# Editing a nanobody against an Hpt domain-containing protein

The nanobody covered a mostly helical surface of an Hpt domain-containing protein from Eubacteriales, where phenylalanines and leucines lay among polar and charged side chains.

Target sequence: MSENLKTELLSQGVDYATALERFMGKEELYKRFLVKFLADDNFNQLEANIGCRNIEEAFKCAHTIKGLCGNLGFDNLLEEDAQIVEILRSGSMDGVEELFETLSTKYHKLCETIKKYE

Starting nanobody: EVQLVESGGGLVQPGGSLRLSCAASGFTSSFLFSIGWVRRAPGKGEELVARYSSALGITSYADSVKGRFTISADISKNTAYLQMNSLRVEDTAVYYCAKSDDFGLGRRLEPDYWGQGTLVTVSS

Here is the predicted structure of the unmutated complex.
Amino acid sequence: MSENLKTELLSQGVDYATALERFMGKEELYKRFLVKFLADDNFNQLEANIGCRNIEEAFKCAHTIKGLCGNLGFDNLLEEDAQIVEILRSGSMDGVEELFETLSTKYHKLCETIKKYE
Amino acid sequence: EVQLVESGGGLVQPGGSLRLSCAASGFTSSFLFSIGWVRRAPGKGEELVARYSSALGITSYADSVKGRFTISADISKNTAYLQMNSLRVEDTAVYYCAKSDDFGLGRRLEPDYWGQGTLVTVSS
Repeated sequence: MSENLKTELLSQGVDYATALERFMGKEELYKRFLVKFLADDNFNQLEANIGCRNIEEAFKCAHTIKGLCGNLGFDNLLEEDAQIVEILRSGSMDGVEELFETLSTKYHKLCETIKKYE
Repeated sequence: EVQLVESGGGLVQPGGSLRLSCAASGFTSSFLFSIGWVRRAPGKGEELVARYSSALGITSYADSVKGRFTISADISKNTAYLQMNSLRVEDTAVYYCAKSDDFGLGRRLEPDYWGQGTLVTVSS
């Protein structure tokens, strides 16, 4: 794995060390899963379901994103996504759009970083 | 939430075969498909019989069932299967489908979700 990729992930708040332990220290395996994350459509689906106020489907998307982030060490994204999950779990949309705006900024920056070193 | 629905249990004679199915729903990413079969026999604790991880394409089995049981998955249907061949009386148990919210990279299944269980009885 490029040292530049690792440095950029760390600067964004990715918990690289803990994530790498889950991948048994295998950096190429971790990078492979970073690339798989780029192909996952849950972020786009979350955006769409928030926009049409489909709380049930938005919850499924946010909850899946939480699982992906937890496994990949994306603590930076979890700051917002975990809160979105709990608000949607309660059947509410209150504050979700503001959290999603912040999540979206972080998500796109992270995806640009991964693509850069693909 | 994630839901797991098992089917395929029943009564079978020693040496017979059964195929268990576990249909999973409530999640939207196939590479989080980490699923296993756990059995509970009367008077015994839990035993992880078989495990499948789609993220690594890995299967594993308890020594007690190696060579007799096969776990497989149809990822497009979010369904896992346990083919049980050469069944023995000691295979009698309630079989549970179990799923974790991880990529299944470790050797343990640490389940976050459980199915209702399906009874397998192996008797003459």

All structures were predicted, and every binding outcome was inferred from them, not measured. Each step made one edit to the current lead, the best design up to that point. Numbering is sequential along each chain and follows no antibody scheme.

## Step 1: T28G

Binder T28, in CDR1, hydrogen-bonded to target N42 and T64. The predicted effect of T28G on binding was strongly unfavorable, and the starting design stayed. The variant could not be placed reliably. Glycine probably gave up the hydroxyl's bonds and loosened the loop.

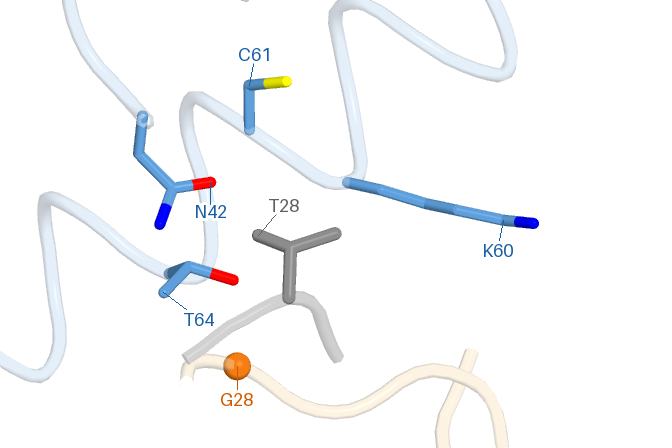
T28G laid onto the earlier pose, with the old side chain gray, the new residue orange, and target N42, K60, C61 and T64 blue. In every panel, a dashed line is a polar contact in that particular model; the text follows the consensus of the predictions, so the two can differ.

## Step 2: L105P

In CDR3, binder L105 rested against target R22 and F23. Placed in the current lead, L105P shifted modelled binding unfavorably and was dropped. No dependable pose emerged; proline may have shortened the nonpolar reach while constraining the backbone.

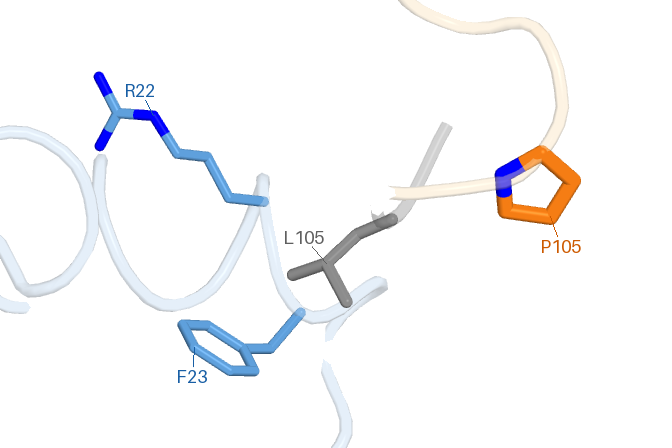
L105P laid onto the earlier pose, beside target R22 and F23.

## Step 3: L105V

Valine next replaced the same leucine beside target R22 and F23. Computed binding worsened, so leucine stayed. The pose was again uncertain, but both results suggested that leucine's length mattered.

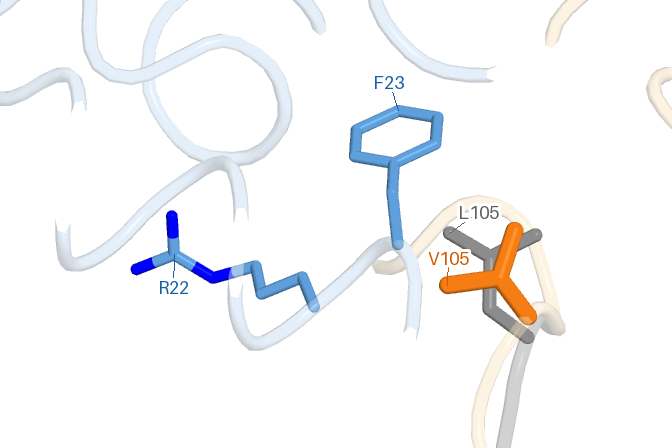
L105V with target R22 and F23.

## Step 4: F31Y

Binder F31, in CDR1, lay against target F33 and L68. F31Y was predicted to weaken binding greatly and was discarded. Its contacts could not be trusted, though the added hydroxyl may have been costly to bury among nonpolar residues.

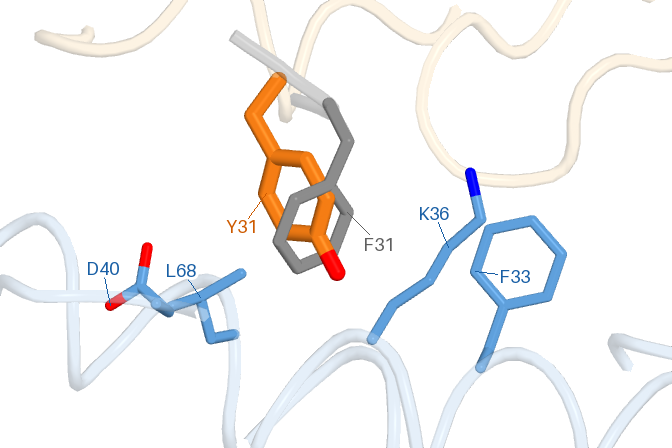
F31Y with target F33, K36, D40 and L68.

## Step 5: F31K

F31K exchanged the ring touching target F33 and L68 for a flexible, charged chain. This binder was expected to stick far worse than the current lead, so F31 remained. No convincing complex appeared, plausibly because a charge suited this greasy patch poorly.

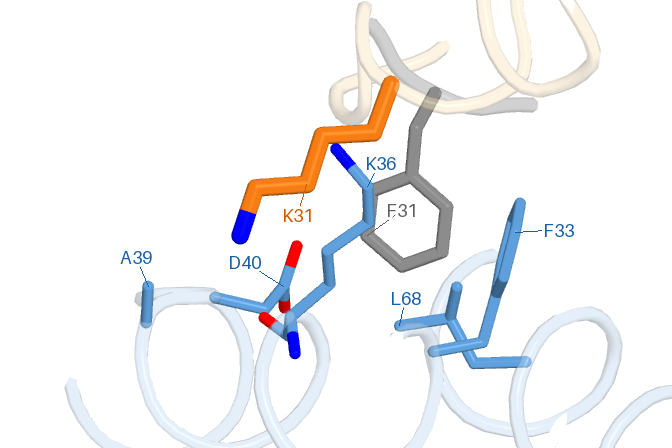
F31K laid onto the earlier pose, near target F33, K36, D40 and L68.

## Step 6: L109F

Binder L109, in CDR3, made no consistent contact with the target. L109F had a favorable predicted effect on binding and was carried forward.

The new ring also lacked a lasting target partner. Elsewhere, binder S29 gained a backbone hydrogen bond to target N42, and binder F31 and L32 met target D40 and N71, respectively. Binder F103 lost contact with target F33, L68 and L72. The benefit may have come indirectly, through altered seating of the loops.

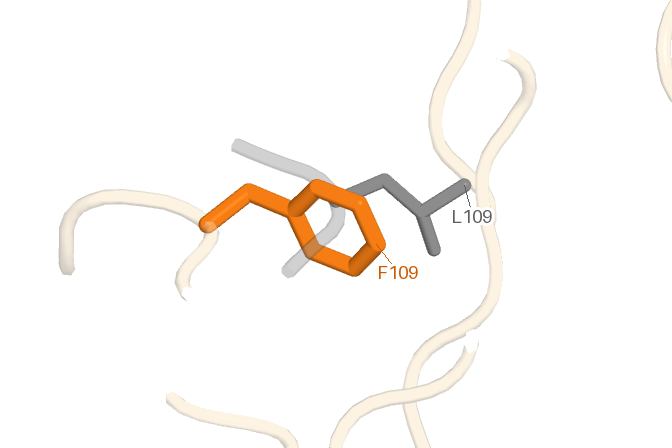
L109F, with no target residue close enough to draw.

## Step 7: T28P

Binder T28 now touched target K60 and C61 and made a backbone hydrogen bond to T64, alongside its bonds to N42 and T64. Introducing T28P shifted modelled binding very unfavorably, and threonine stayed. The placement was unreliable. Like glycine, proline lacked the hydroxyl that probably anchored this position, and it also removed the backbone NH.

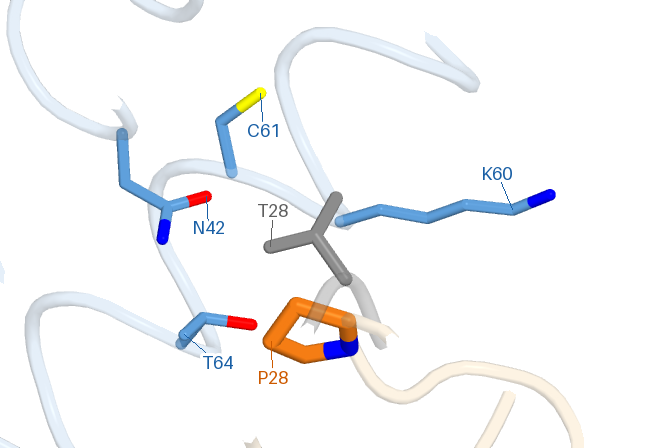
T28P laid onto the earlier pose, with target N42, K60, C61 and T64.

## Step 8: Y113F

Binder Y113, at the end of CDR3, only grazed target H63. With Y113F, computed binding improved, and the variant became the current lead. The ring settled against H63, while binder D102 lost its packing with target R22. Removing the hydroxyl may have let the ring approach the histidine more comfortably.

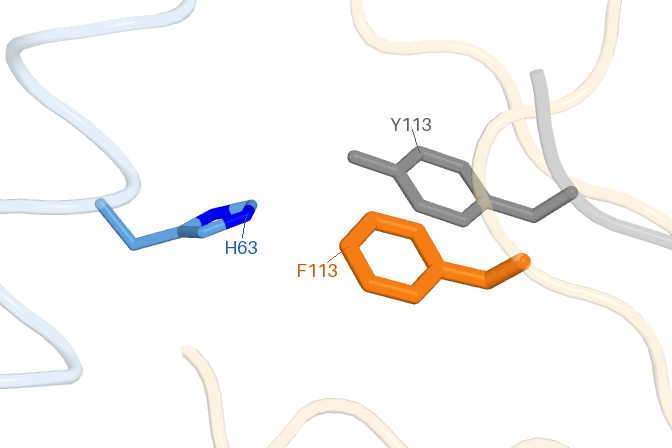
Y113F with target H63.

## Step 9: F103Y

Binder F103, in CDR3, contacted target R22, F23 and N71, with a backbone hydrogen bond to N71. F103Y was predicted to weaken binding and was set aside.

Tyrosine kept that bond but packed only against F23. Binder L32 gained contact with target F23, while binder T28 lost its backbone bond to target T64. Accommodating the hydroxyl may have displaced the loops.

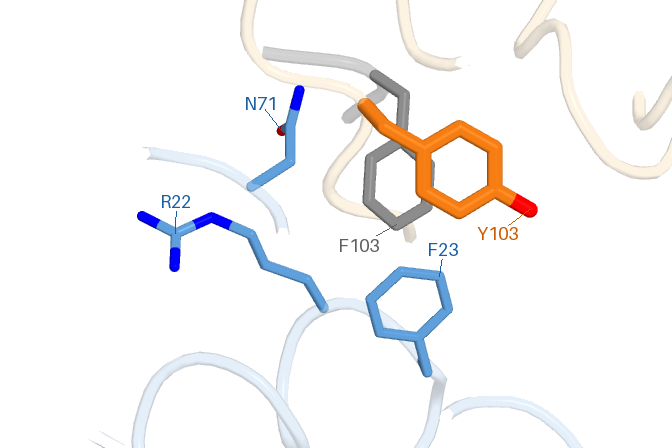
F103Y with target R22, F23 and N71.

## Step 10: F103L

Leucine then replaced the same ring beside target R22, F23 and N71. This binder was expected to hold less well than the current lead and was dropped. It retained the F23 and N71 contacts but missed R22, perhaps for lack of reach. The salt bridge between binder framework residue E1 and target R89 also disappeared.

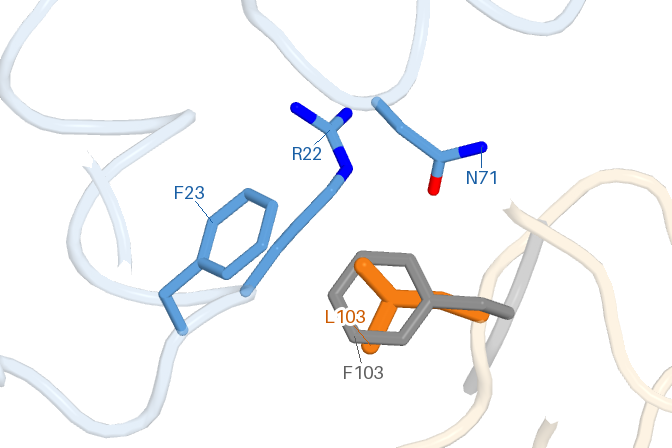
F103L with target R22, F23 and N71.

## Step 11: D101Y

Binder D101, in CDR3, touched target G67 and made a backbone hydrogen bond to N71. The predicted effect of D101Y was roughly neutral, leaving the current lead unchanged.

Tyrosine kept both interactions and added target H63 and T64, while binder G26 gained a backbone bond to target K60. However, binder T28 and L32 lost backbone bonds to target T64 and N71, respectively, and binder E1 lost its salt bridge. Gains and losses apparently cancelled.

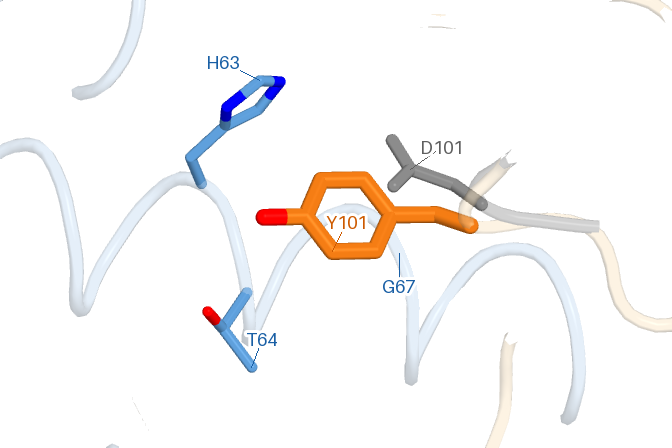
D101Y with target H63, T64 and G67.

## Step 12: F31L

By now, binder F31 nestled among target F33, K36, F37, D40 and L68. Placed in the current lead, F31L shifted modelled binding sharply for the worse and was rejected. No trustworthy pose resulted. Together with tyrosine and lysine, leucine suggested that this site needed phenylalanine's shape as well as its nonpolar character.

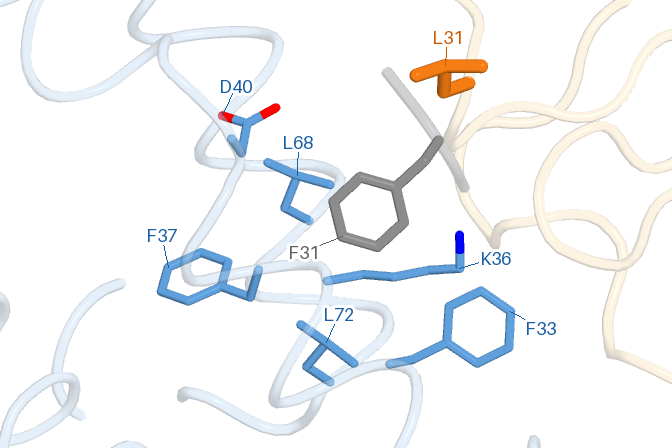
F31L with target F33, K36, F37, D40, L68 and L72.

## Step 13: G26Q

Binder G26, in CDR1, lightly brushed target K60. With G26Q, computed binding worsened greatly, so glycine stayed. Glutamine found no stable partner, binder T28 lost its bond to target N42 and its contact with K60, and binder E1 lost its salt bridge. A side chain here may have distorted the loop leading into T28.

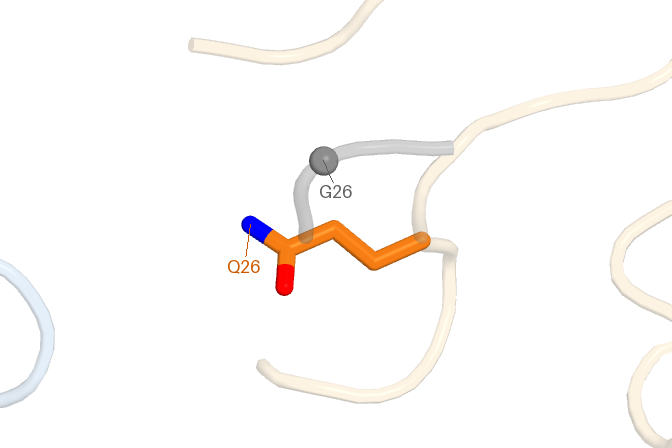
G26Q with the old binder laid onto the new pose and no target residue close enough to draw.

## Step 14: R107D

Binder R107, in CDR3, leaned against target R22 despite their shared positive charge. The reversal R107D was predicted to weaken binding and was not kept. Aspartate formed no persistent target contact. It was probably too short to pair with R22, so arginine's packing was lost without compensation.

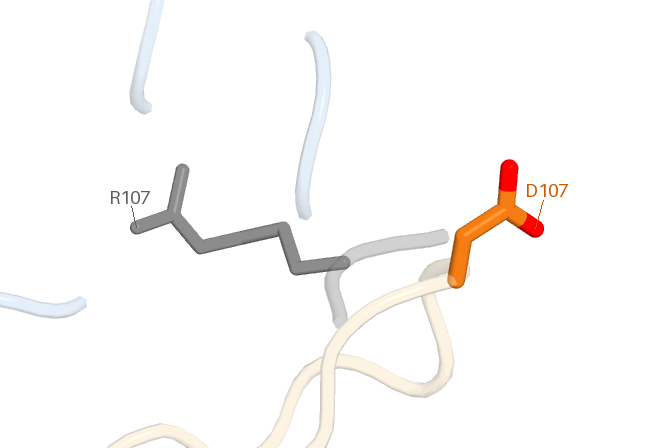
R107D with the old binder laid onto the new pose and no target residue near enough to show.

## Step 15: F103M

Methionine replaced binder F103 against target R22, F23 and N71. This binder was expected to stick better than the current lead and took its place.

M103 preserved all three contacts and the backbone bond to N71, while binder A55 lost contact with target F33. These contacts did not explain the gain. Possibly a flexible, unbranched chain fitted more easily than leucine or either ring.

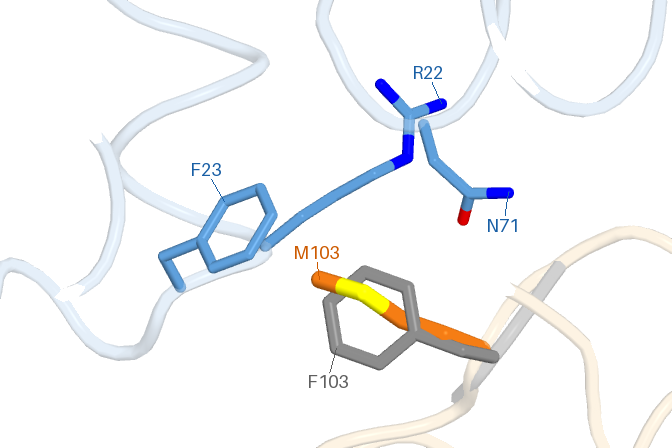
F103M with target R22, F23 and N71.

## Step 16: S30Y

Binder S30, in CDR1, made only glancing contact with target T64 and L68. The predicted effect of S30Y was strongly unfavorable, and serine remained. Tyrosine pressed against both residues, but binder S29 lost its backbone bond to target N42, and binder F31 lost target D40. The added bulk likely pushed its neighbors out of position.

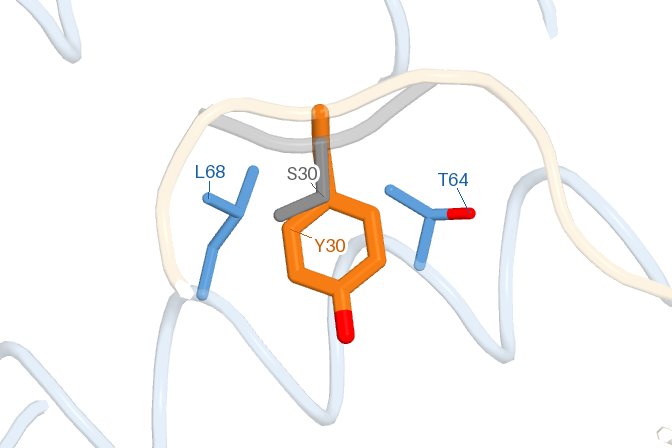
S30Y with target T64 and L68.

## Step 17: G26S

Binder G26 now skimmed target F59 and K60. Introducing G26S shifted modelled binding very unfavorably, and the edit was discarded. Serine held no regular target contact, while binder T28 lost its bond to target N42 and its packing with K60 and C61. Since small serine and longer glutamine fared alike, the loop probably relied on glycine's backbone freedom.

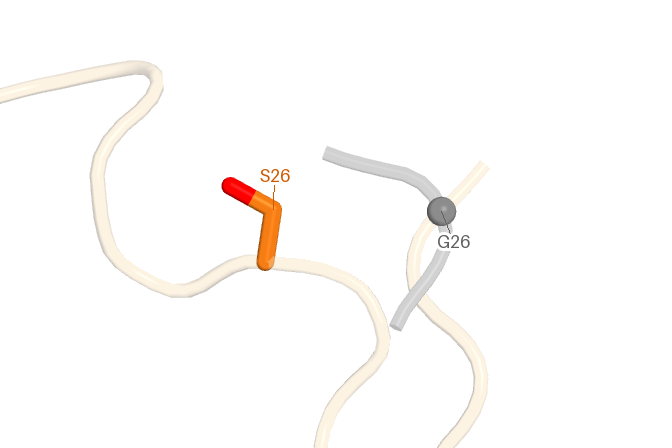
G26S with the old binder laid onto the new pose and no target residue close enough to draw.

## The final design: L109F, Y113F and F103M

The best design carried these three CDR3 edits and had a confidently modelled interface. It was predicted to bind far better than the starting nanobody.

Final sequence: EVQLVESGGGLVQPGGSLRLSCAASGFTSSFLFSIGWVRRAPGKGEELVARYSSALGITSYADSVKGRFTISADISKNTAYLQMNSLRVEDTAVYYCAKSDDMGLGRRFEPDFWGQGTLVTVSS

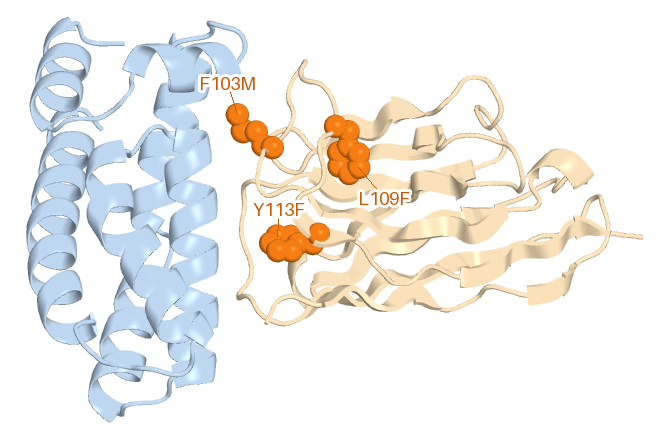
The final complex, with the target pale blue, the binder pale orange, and the L109F, Y113F and F103M side chains as orange spheres.

## What this target wants from a binder

In CDR1, the predictions favored keeping binder T28 for hydrogen bonds to target N42 and T64, and F31 as a plain aromatic ring among target F33, F37 and L68. Nearby, they preferred glycine at binder position 26 and small serine at 30. Binder L32, never edited, extended the nonpolar contact to target L72.

In CDR3, they favored flexible methionine at 103 against target R22, F23 and N71, with binder positions 101 and 103 making backbone bonds to N71. They also preferred phenylalanine at 113 against target H63, long arginine at 107 beside target R22, and leucine at 105, which ended up against target M24. Phenylalanine at binder position 109 appeared to help indirectly.

The predictions disfavored hydroxyls on the rings at binder positions 31, 103 and 113, shorter chains at 105 and 107, and extra bulk at 26 and 30. Added contacts at 30 and 101 brought no predicted benefit when existing CDR1 hydrogen bonds were lost along the way.